# Shaping a minibinder against a cyclic nucleotide-binding domain

A methionine sits at the centre of this site, on a helical surface where nonpolar side chains are interspersed with arginines and lysines. The target is a cyclic nucleotide-binding domain-containing protein, and the binder is a helical minibinder of 74 residues. Every structure here is a model, and every gain, loss or lack of effect is calculated rather than measured.

Target sequence: MGESLDKKDTSQVAKLLADVPLFAALKGKQIKSIASSFARERSYDKGVVIEKEGEGAVAFYLITNGSVEVRKAEKLVAKLGRNQFFGEMALIDKQPRSATVTSAEPGTRCLVMPVWDFRAIIKTDPEIAVGIMKELARRLRETTNALSE

Starting binder: MTKEEFLKELREIAKDLYKESKEKKEGASAFLNKFLDDFFKLLEENYGDFTPDELFEIIEILKEIVEEVLKELQ

Predicted complex (target, then binder):
């Protein structure tokens, strides 16, 4: 029965998670619940592919050290570093990854939330899924208003 | 309520609101606002009955219903 993070680390992770657009409608308690489930950490040597375009999405990642490069169709589209995140859409849809993410530095470290761990959180607090739906609904309203105007 | 029953009700709500929008000559925004209000009312009464996989399937189907109806209203 391992605990994911101590209280200090969970609070720091929760502050970073509050900036994840998908979580914009969630309450602070729900963000902290998600943050506390970041129990898994992985290290990646330079050049290791973390997520590959076209493959099934399996996790959400928060970078705690080092950096990654994001490529679509082999073109570099972003470089992400400490306290940045990737893969959050894996939590809500089953579409193949739209980009390849590769470690750009020796000793890149990420906190990892596998999709099944997130699903366990939803099982105990389904209102988290409702909050995510509210954010998606907000985006739908914005898109529809742009088309109508 | 089962997921299937929920989705059936949701599609009937969309169908009824689409007909209302055509009769009243209301635009896509009016439809979407009414539909989302009804969707969340129904969801908030029933979300505890659904597994996480079912909740995320509902998300995808919500997107599909809205896109289909908005295409028809244009």
């Amino acid at each position: 029965m391992g605990e994911s993070l101590d209280k200090k680390d969970t609070s720091q992770v929760a502050k970073l998670l509050a900036d994840v657009p998908l979580f914009a409608a969630l309450k602070g308690k729900q963000i902290k619940s998600i943050a506390s489930s970041f129990a898994r950490e992985r290290s990646y040597d330079k050049g290791v592919v973390i997520e590959k375009e076209g493959e099934g999405a399996v996790a959400f990642y928060l970078i705690t050290n080092g950096s990654v490069e994001v490529r679509k169709a082999e073109k570099l589209v972003a470089k992400l570093g400490r306290n940045q995140f990737f893969g959050e859409m894996a939590l809500i849809d089953k579409q193949p990854r739209s980009a390849t993410v590769t470690s750009a530095e020796p000793g890149t470290r990420c906190l990892v939330m596998p999709v099944w761990d997130f699903r366990a959180i939803i099982k105990t607090d389904p209102e988290i899924a409702v909050g995510i739906m509210k954010e998606l609904a907000r985006r739908l309203r914005e898109t529809t208003n742009a088309l109508s105007e | 309520m089962t997921k299937e029953e929920f989705l059936k009700e949701l599609r009937e709500i969309a169908k009824d609101l689409y007909k209302e929008s055509k009769e009243k000559k209301e635009g896509a925004s009016a439809f979407l606002n009414k539909f989302l209000d009804d969707f969340f009312k129904l969801l908030e009464e029933n979300y505890g009955d659904f597994t996480p996989d079912e909740l995320f399937e509902i998300i995808e189907i919500l997107k599909e219903i809205v896109e289909e109806v908005l295409k028809e209203l244009q």

The methionine is the target's Met133. In the starting model, the binder's second helix runs from target Asn145, past Arg141 and Met133, to Pro126. Its third helix also meets Met133 and extends to target Ile92, Arg119 and Ile122. Each variant is made from the best design so far and compared with it, and all mutations are in the binder.

## 1. p.Pro52Trp

With p.Pro52Trp, predicted binding is much weaker. Pro52, in the third helix, rests against the target's Ile122 and Lys123. The tryptophan variant cannot be placed on the target with confidence, so there are no new contacts to interpret. A large indole may simply not fit where the compact proline ring does. The starting design is retained.

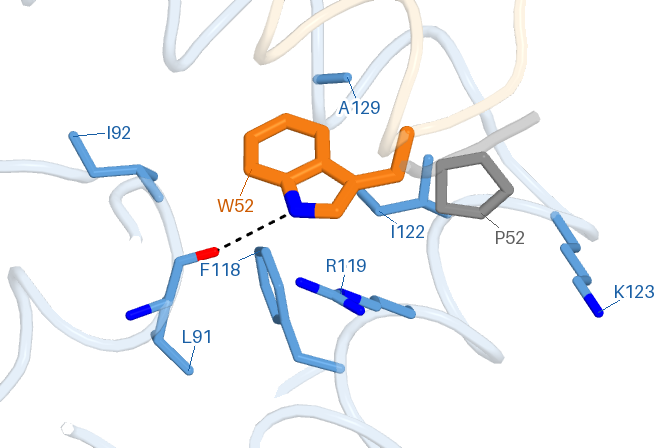
The site of p.Pro52Trp near target Arg119, Ile122 and Lys123, with the old side chain in gray, the new one in orange and target residues in blue. Here and below, any dashes link polar atoms that lie close in one sampled model; some don't hold up in repeat predictions, and the text doesn't count them.

## 2. p.Ile59Trp

The mutation p.Ile59Trp is predicted to strengthen binding greatly. From the third helix, Ile59 reaches only the target's Met133, whereas tryptophan covers Leu136 and Ala137 as well. Nearby, binder Phe56 gains contact with target Ala129, while binder Leu43 loses Met133. The likely explanation is that the broad indole buries a nonpolar patch that isoleucine leaves largely uncovered. This becomes the best design so far, and Trp59 is carried forward.

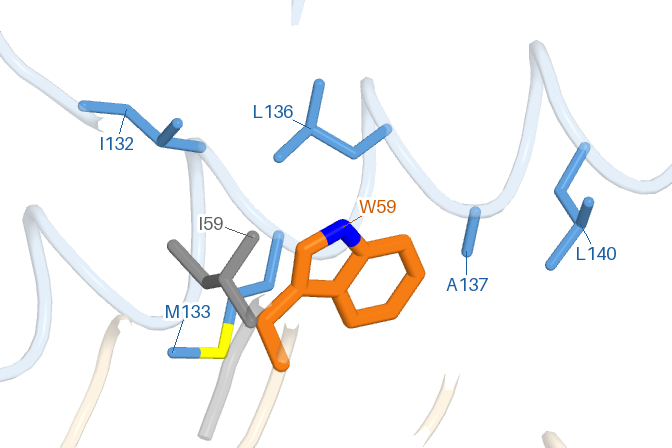
Close-up of p.Ile59Trp with target Met133, Leu136 and Ala137.

## 3. p.Leu32Gln/p.Trp59Tyr

The pair p.Leu32Gln/p.Trp59Tyr ranks lower. In the second helix, Gln32 keeps the leucine's contacts with target Leu140, Arg141 and Thr144, and adds a hydrogen bond to Thr144. Tyr59 stays against target Met133 and Leu136 and hydrogen-bonds to the Leu136 backbone, but no longer reaches Ala137. New hydrogen bonds may not repay the cost of stripping water from polar groups and giving up nonpolar surface. The two effects cannot be separated, and neither mutation is kept.

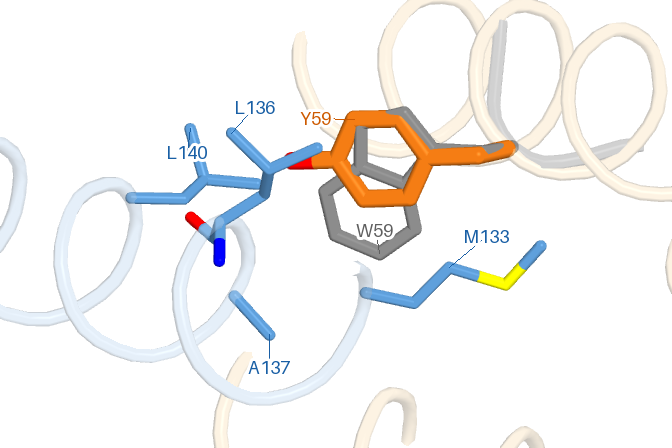
Close-up of p.Trp59Tyr with target Met133, Leu136, Ala137 and Leu140.

## 4. p.Ser29Asn/p.Phe39Asn

Together, p.Ser29Asn/p.Phe39Asn are strongly disfavored by the calculation. Both positions lie in the second helix, where Ser29 hydrogen-bonds to target Asn145 and Ser148, and Phe39 lies against Met133. The variant has no reliable bound model. Asparagine is a poor substitute for a hydrophobic ring and may also spoil the serine's short-range geometry, but either mutation, or both, could be responsible. The pair is discarded.

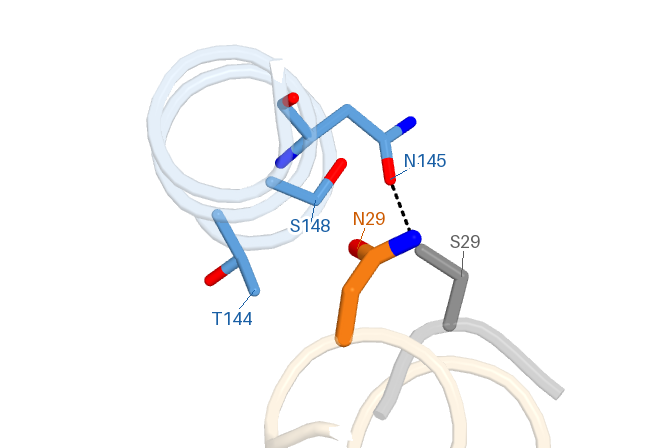
The site of p.Ser29Asn beside target Thr144, Asn145 and Ser148.

## 5. p.Leu32Trp

On its own, p.Leu32Trp is expected to reduce affinity. The leucine nestles among the target's Leu140, Arg141 and Thr144, while tryptophan touches only Leu140. The larger side chain thus engages less of the target, presumably because a rigid, flat ring cannot settle into a space that suits a branched aliphatic group. Leu32 stays.

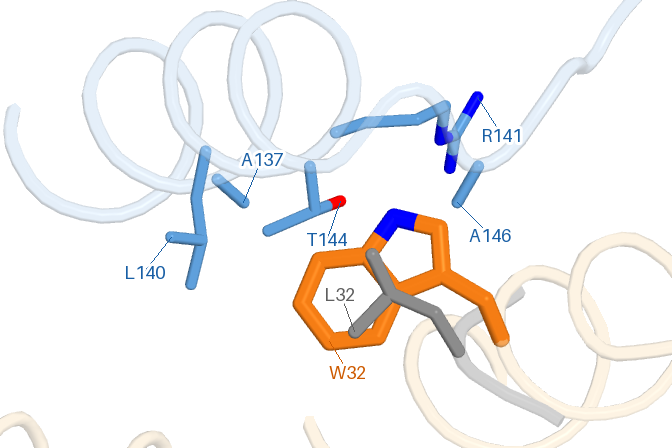
Close-up of p.Leu32Trp with target Leu140, Arg141 and Thr144.

## 6. p.Phe56Val

Predicted binding is essentially unchanged by p.Phe56Val. In the third helix, Phe56 contacts target Ile92, Arg119, Ile122 and Ala129. Valine keeps Ile92 and meets Asp93 and Lys94 in place of the others. The new contacts may compensate for the old, and the aromatic ring appears dispensable in this background. With no advantage to the change, Phe56 remains.

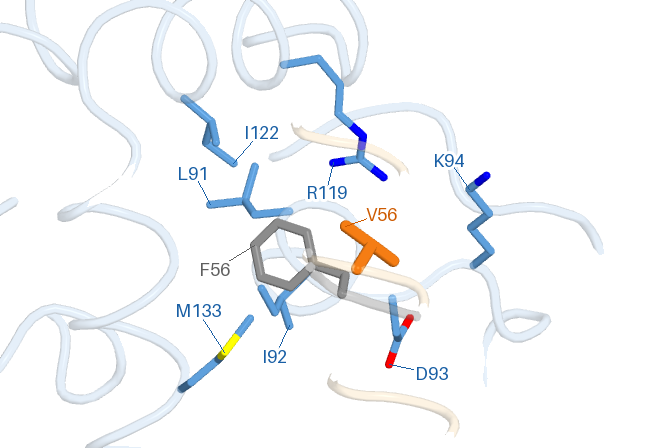
Close-up of p.Phe56Val with target Ile92, Asp93, Lys94, Arg119 and Ile122.

## 7. p.Phe39Asn/p.Tyr47Leu

Predicted binding is weaker with p.Phe39Asn/p.Tyr47Leu. Asn39 makes no consistent contact with the target, leaving the phenylalanine's place against Met133 vacant. Farther along the second helix, Leu47 preserves the tyrosine's packing against target Pro126, Glu127 and Val130 but cannot hydrogen-bond to Glu127. Binder Leu43 also loses target Val130. Reduced nonpolar coverage is a plausible cause, although this pairing cannot assign it to one mutation. Both are dropped.

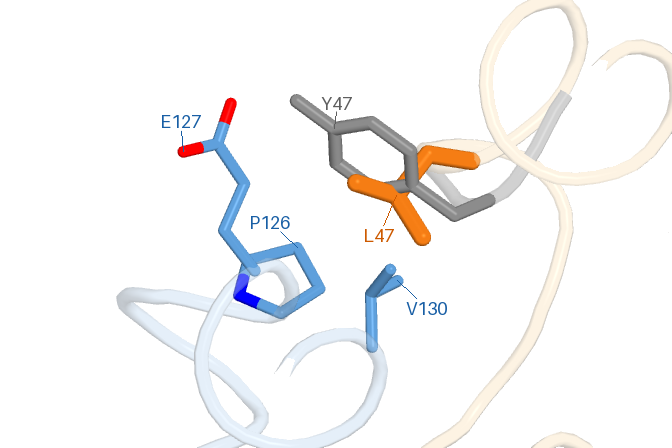
Close-up of p.Tyr47Leu with target Pro126, Glu127 and Val130.

## 8. p.Glu44Gln/p.Leu62Phe

The variant p.Glu44Gln/p.Leu62Phe ranks about level with the best design so far. Neutralizing Glu44 in the second helix removes its salt bridge to target Lys134, and the glutamine only grazes Glu127 and Val130. Leu62 has no persistent target contact from the third helix, and phenylalanine just brushes Leu140. The bridge from binder Asp37 to target Arg141 also disappears. These ion pairs may be worth little individually, as is common where water competes for charges, though compensation by Phe62 is possible. Neither mutation is adopted.

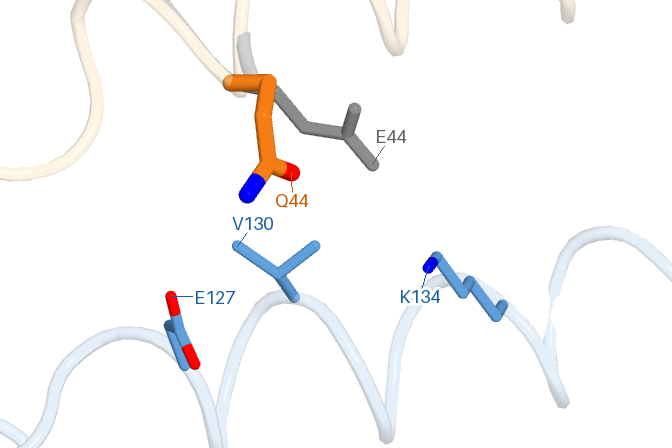
Close-up of p.Glu44Gln with target Glu127, Val130 and Lys134.

## 9. p.Asn33Asp/p.Tyr47Val

The combination p.Asn33Asp/p.Tyr47Val is expected to enhance affinity. In the second helix, Asp33 turns the asparagine's hydrogen bond with target Arg141 into a salt bridge, adding a negative charge one turn from binder Asp37. Val47 gives up target Glu127 but keeps the nonpolar Pro126 and Val130, and binder Glu44 now also leans against Val130. Better charge pairing, a closer fit around the smaller valine, or both could explain the gain. Both mutations join Trp59 in the best design so far.

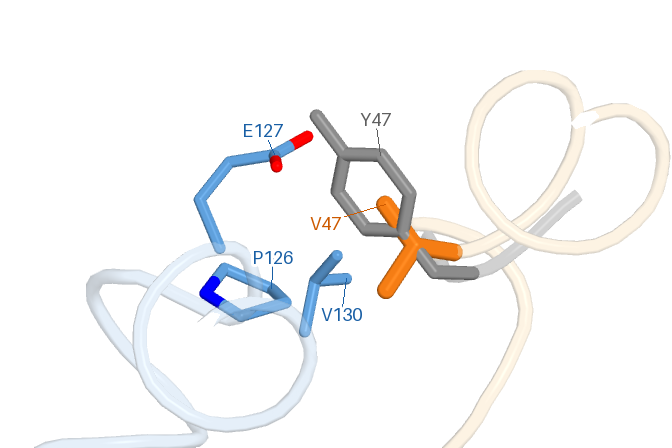
Close-up of p.Tyr47Val with target Pro126, Glu127 and Val130.

## 10. p.Leu36Trp

The calculation disfavors p.Leu36Trp. Leu36, in the second helix, lies against the target's Ala137 and Arg141. Tryptophan keeps Ala137 but exchanges Arg141 for Leu140. Meanwhile, binder Leu32 loses Leu140 and binder Asp37 loses its salt bridge to Arg141. The indole seems to gain its contact at its neighbours' expense, so the leucine is retained.

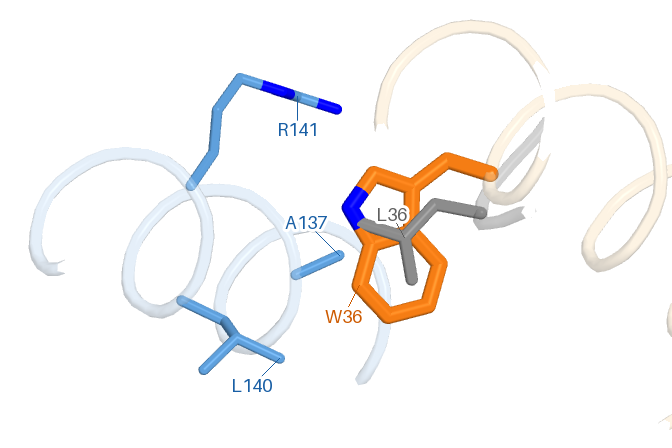
Close-up of p.Leu36Trp with target Ala137, Leu140 and Arg141.

## 11. p.Trp59Leu

With p.Trp59Leu, the design ranks far lower. Leucine still touches target Met133 and Leu136 but falls short of Ala137. Binder Phe56 also loses target Ala129, and binder Glu44 loses Val130. Hydrophobicity alone is evidently not enough. Of isoleucine, tyrosine, leucine and tryptophan, only the last spans the patch through to Ala137, which suggests that the indole's size and shape matter. Trp59 stays.

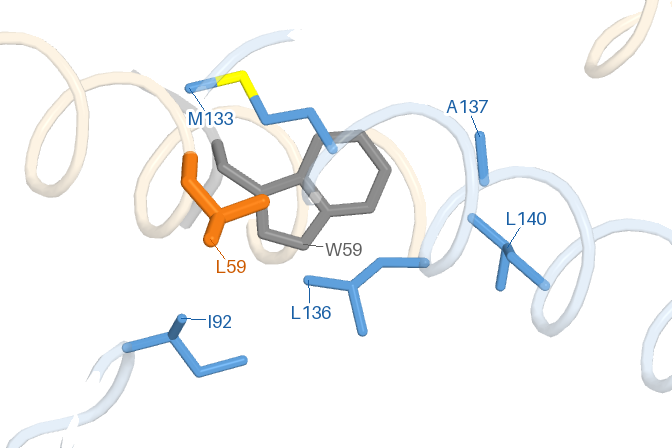
Close-up of p.Trp59Leu with target Met133, Leu136 and Ala137.

## 12. p.Ala28Leu/p.Pro52Lys

The pair p.Ala28Leu/p.Pro52Lys is predicted to weaken binding severely. In the second helix, Ala28 only skims target Thr144 and Ser148, and leucine makes firmer contact with Thr144. Pro52 at this stage touches target Arg119, Ile122 and Lys123. Lysine loses Lys123 and hydrogen-bonds to the Leu91 backbone, but brings a positive charge close to Arg119. Binder Leu55 loses target Ala129, and binder Phe56 loses Arg119 and Ile122. Repulsion and loosened packing of the third helix are plausible causes, though Leu28 may contribute. Neither mutation is kept.

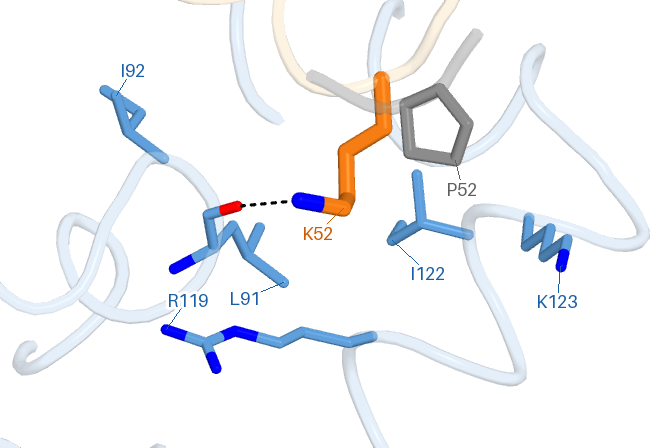
Close-up of p.Pro52Lys with target Leu91, Arg119, Ile122 and Lys123.

## 13. p.Pro52Gln/p.Phe56His

Predicted binding is far weaker for p.Pro52Gln/p.Phe56His. Gln52 hydrogen-bonds to target Arg119 and the Leu91 backbone but leaves Ile122 and Lys123. His56 hydrogen-bonds to the target's Ile92 backbone and touches Asp93, abandoning Arg119, Ile122 and Ala129. Binder Leu55 shifts from target Ala129 to Met133, which binder Phe39 loses.

The polar contacts apparently cannot replace the nonpolar ones. Every variant lacking Pro52 has fared much worse, whereas valine is tolerated at 56, so suspicion falls on losing the proline, although histidine is not tested alone. The variant is set aside.

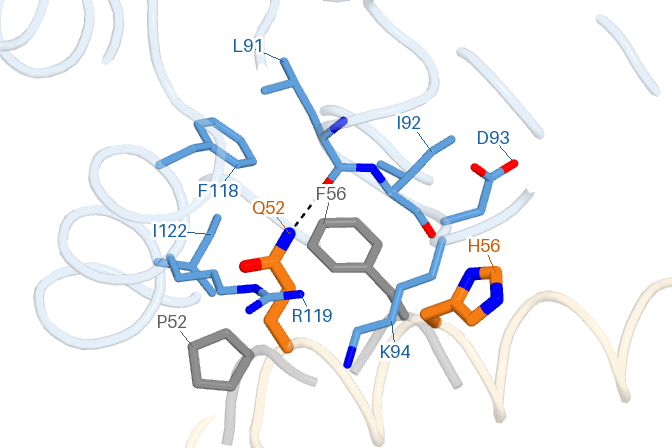
Close-up of p.Pro52Gln/p.Phe56His with target Leu91, Ile92, Asp93, Arg119 and Ile122.

## 14. p.Ala28Asp

The mutation p.Ala28Asp has no appreciable effect on predicted affinity. Like alanine, aspartate makes only glancing contact with target Thr144 and Ser148. The position is at the rim of the interface, where a carboxylate can probably remain solvated and has no charged partner among these residues. Ala28 is left in place.

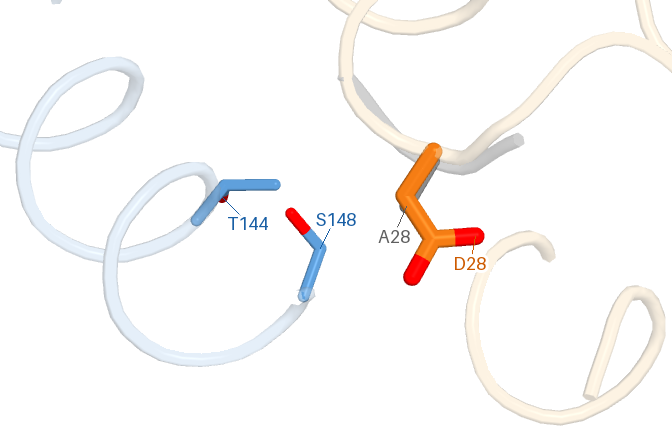
Close-up of p.Ala28Asp with target Thr144 and Ser148.

## 15. p.Phe39Leu

Introducing p.Phe39Leu is predicted to weaken binding. Phenylalanine reaches the target's Met133, whereas leucine has no lasting target contact. Binder Leu55 picks up Met133, but binder Glu44 loses target Val130 and binder Phe56 loses Arg119. Aromatic rings pair well with methionine's polarizable sulfur, and neither leucine nor asparagine holds this contact, so the ring's reach and chemistry probably both help. Phe39 is retained.

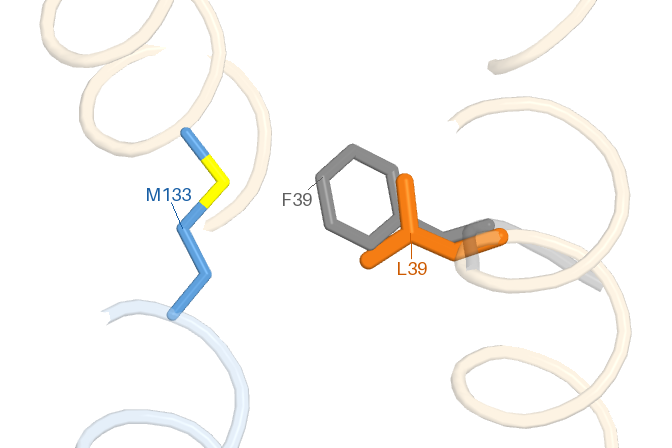
Close-up of p.Phe39Leu with target Met133.

## 16. p.Asp37Asn/p.Leu43Met

The calculation is largely indifferent to p.Asp37Asn/p.Leu43Met. Asn37 keeps a hydrogen bond to target Arg141 in place of the salt bridge. Also in the second helix, Met43 trades the leucine's firm contact with target Val130 for light contact with Val130 and Met133. Binder Leu55 gains Met133, while binder Glu44 and Phe56 lose Val130 and Arg119, respectively. Both substitutions are conservative, and Asp33 remains available to pair with the arginine, which may explain the tolerance. The best design so far is unchanged.

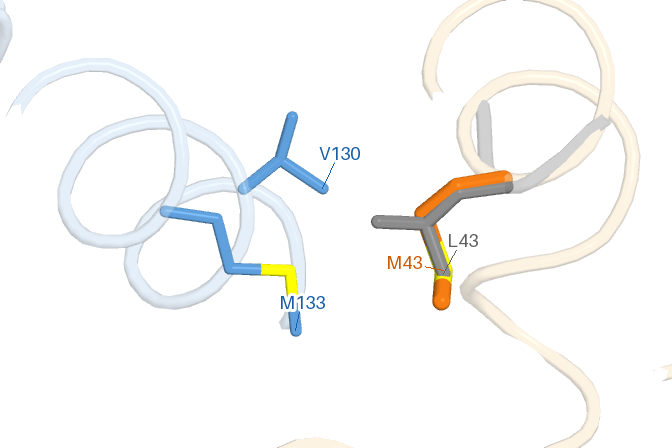
Close-up of p.Leu43Met with target Val130 and Met133.

## 17. p.Phe39Leu/p.Leu43Pro

The variant p.Phe39Leu/p.Leu43Pro is expected to reduce affinity sharply. Phe39 and Leu43 normally meet target Met133 and Val130, but the mutant yields no trustworthy arrangement of the complex. Since p.Phe39Leu alone has a milder cost, the proline probably accounts for the additional loss. Lacking a backbone amide hydrogen, it is likely to distort the second helix in the middle of its binding face. Both mutations are rejected.

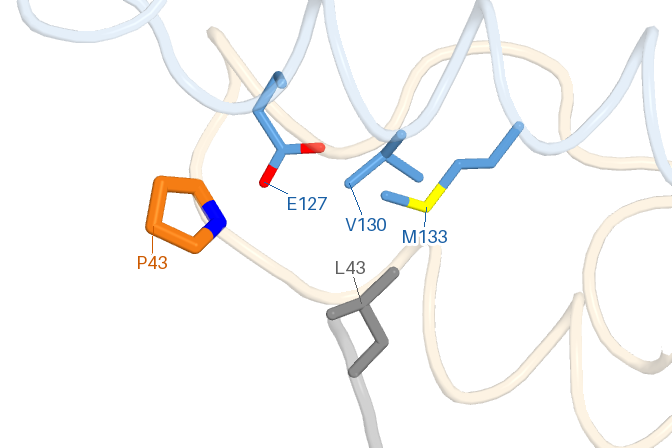
The p.Leu43Pro site, with the variant superimposed on the earlier design's pose near target Glu127, Val130 and Met133.

## 18. p.Leu55Trp

The mutation p.Leu55Trp is heavily disfavored by the calculation. From the third helix, Leu55 touches target Ala129, while tryptophan spreads across Pro126, Ala129, Val130 and Met133. Binder Trp59 also gains target Leu140. However, binder Phe40, Leu43 and Glu44 all lose Val130. The indole appears to take space that the second helix already uses, displacing established packing despite its own wider footprint. Leu55 stays.

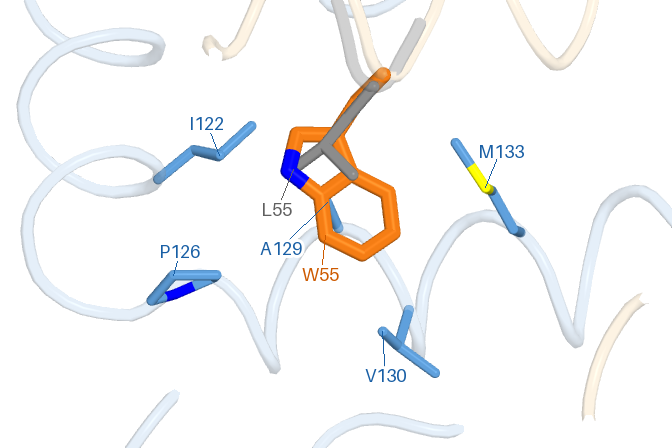
Close-up of p.Leu55Trp with target Pro126, Ala129, Val130 and Met133.

## 19. p.Leu36Gly

With p.Leu36Gly, the design ranks lower. Glycine has no side chain to replace the leucine against target Ala137 and Arg141. Other contacts go too: binder Ser29 with target Asn145, Leu32 with Leu140, and Asp37 with Arg141. A packing void and glycine's low helix propensity could both contribute. Taken with the tryptophan result, this suggests that position 36 needs a side chain of intermediate size, and leucine is kept.

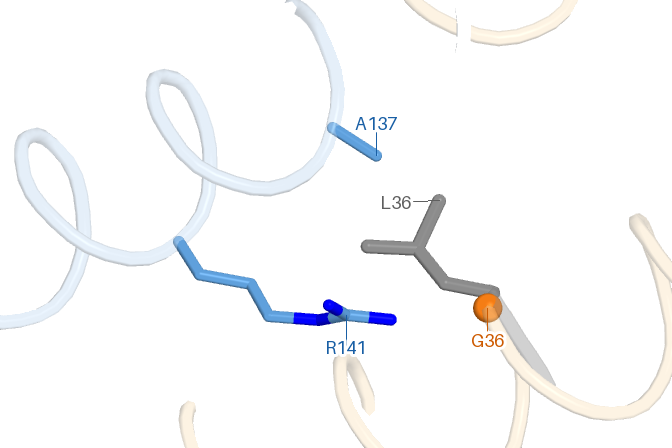
Close-up of p.Leu36Gly with target Ala137 and Arg141.

## The resulting design

The best design overall is variant 9, carrying p.Asn33Asp/p.Tyr47Val/p.Ile59Trp. Its predicted binding is much stronger than that of the starting binder, and its interface is modelled with confidence.

Final binder: MTKEEFLKELREIAKDLYKESKEKKEGASAFLDKFLDDFFKLLEENVGDFTPDELFEIWEILKEIVEEVLKELQ

In this model, Trp59 and Phe39 both meet target Met133, while Asp33 and Asp37 pair with target Arg141. Farther along the third helix, binder Val66 and Leu70 contact target Leu140 and Thr144.

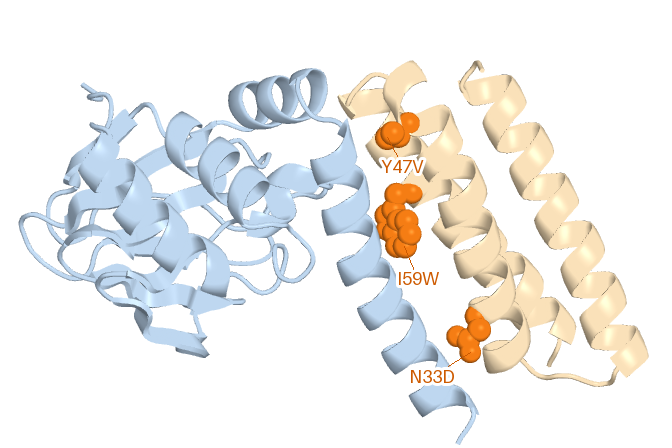
The whole final complex, with the target in pale blue, the binder in pale orange and the side chains that differ from the start as orange spheres.

## What this target wants from a binder

The predictions favor well-fitted nonpolar coverage around the target's Met133. The clearest preference is tryptophan at binder position 59, spanning Met133, Leu136 and Ala137, supported by phenylalanine at 39. Leucines suit positions 32, 36 and 55, and compact proline is favored at 52, beside target Ile122 and Lys123.

Aspartate at 33, facing target Arg141, and valine at 47, against Pro126 and Val130, are favored as a pair. Positions 28 and 56 each tolerate a substantially different side chain, and changes at 37, 43, 44 and 62 are neutral in certain pairings. The roles of Ser29 and Phe40 rest mainly on their modelled contacts.

The calculations argue against tryptophan at 32, 36, 52 or 55, against glycine at 36 or proline at 43 within the second helix, and probably against positive charge near target Arg119. Variants that exchange nonpolar packing for hydrogen bonds also rank lower. A larger side chain is favored here when it covers unused target surface while leaving most of its neighbours' packing intact.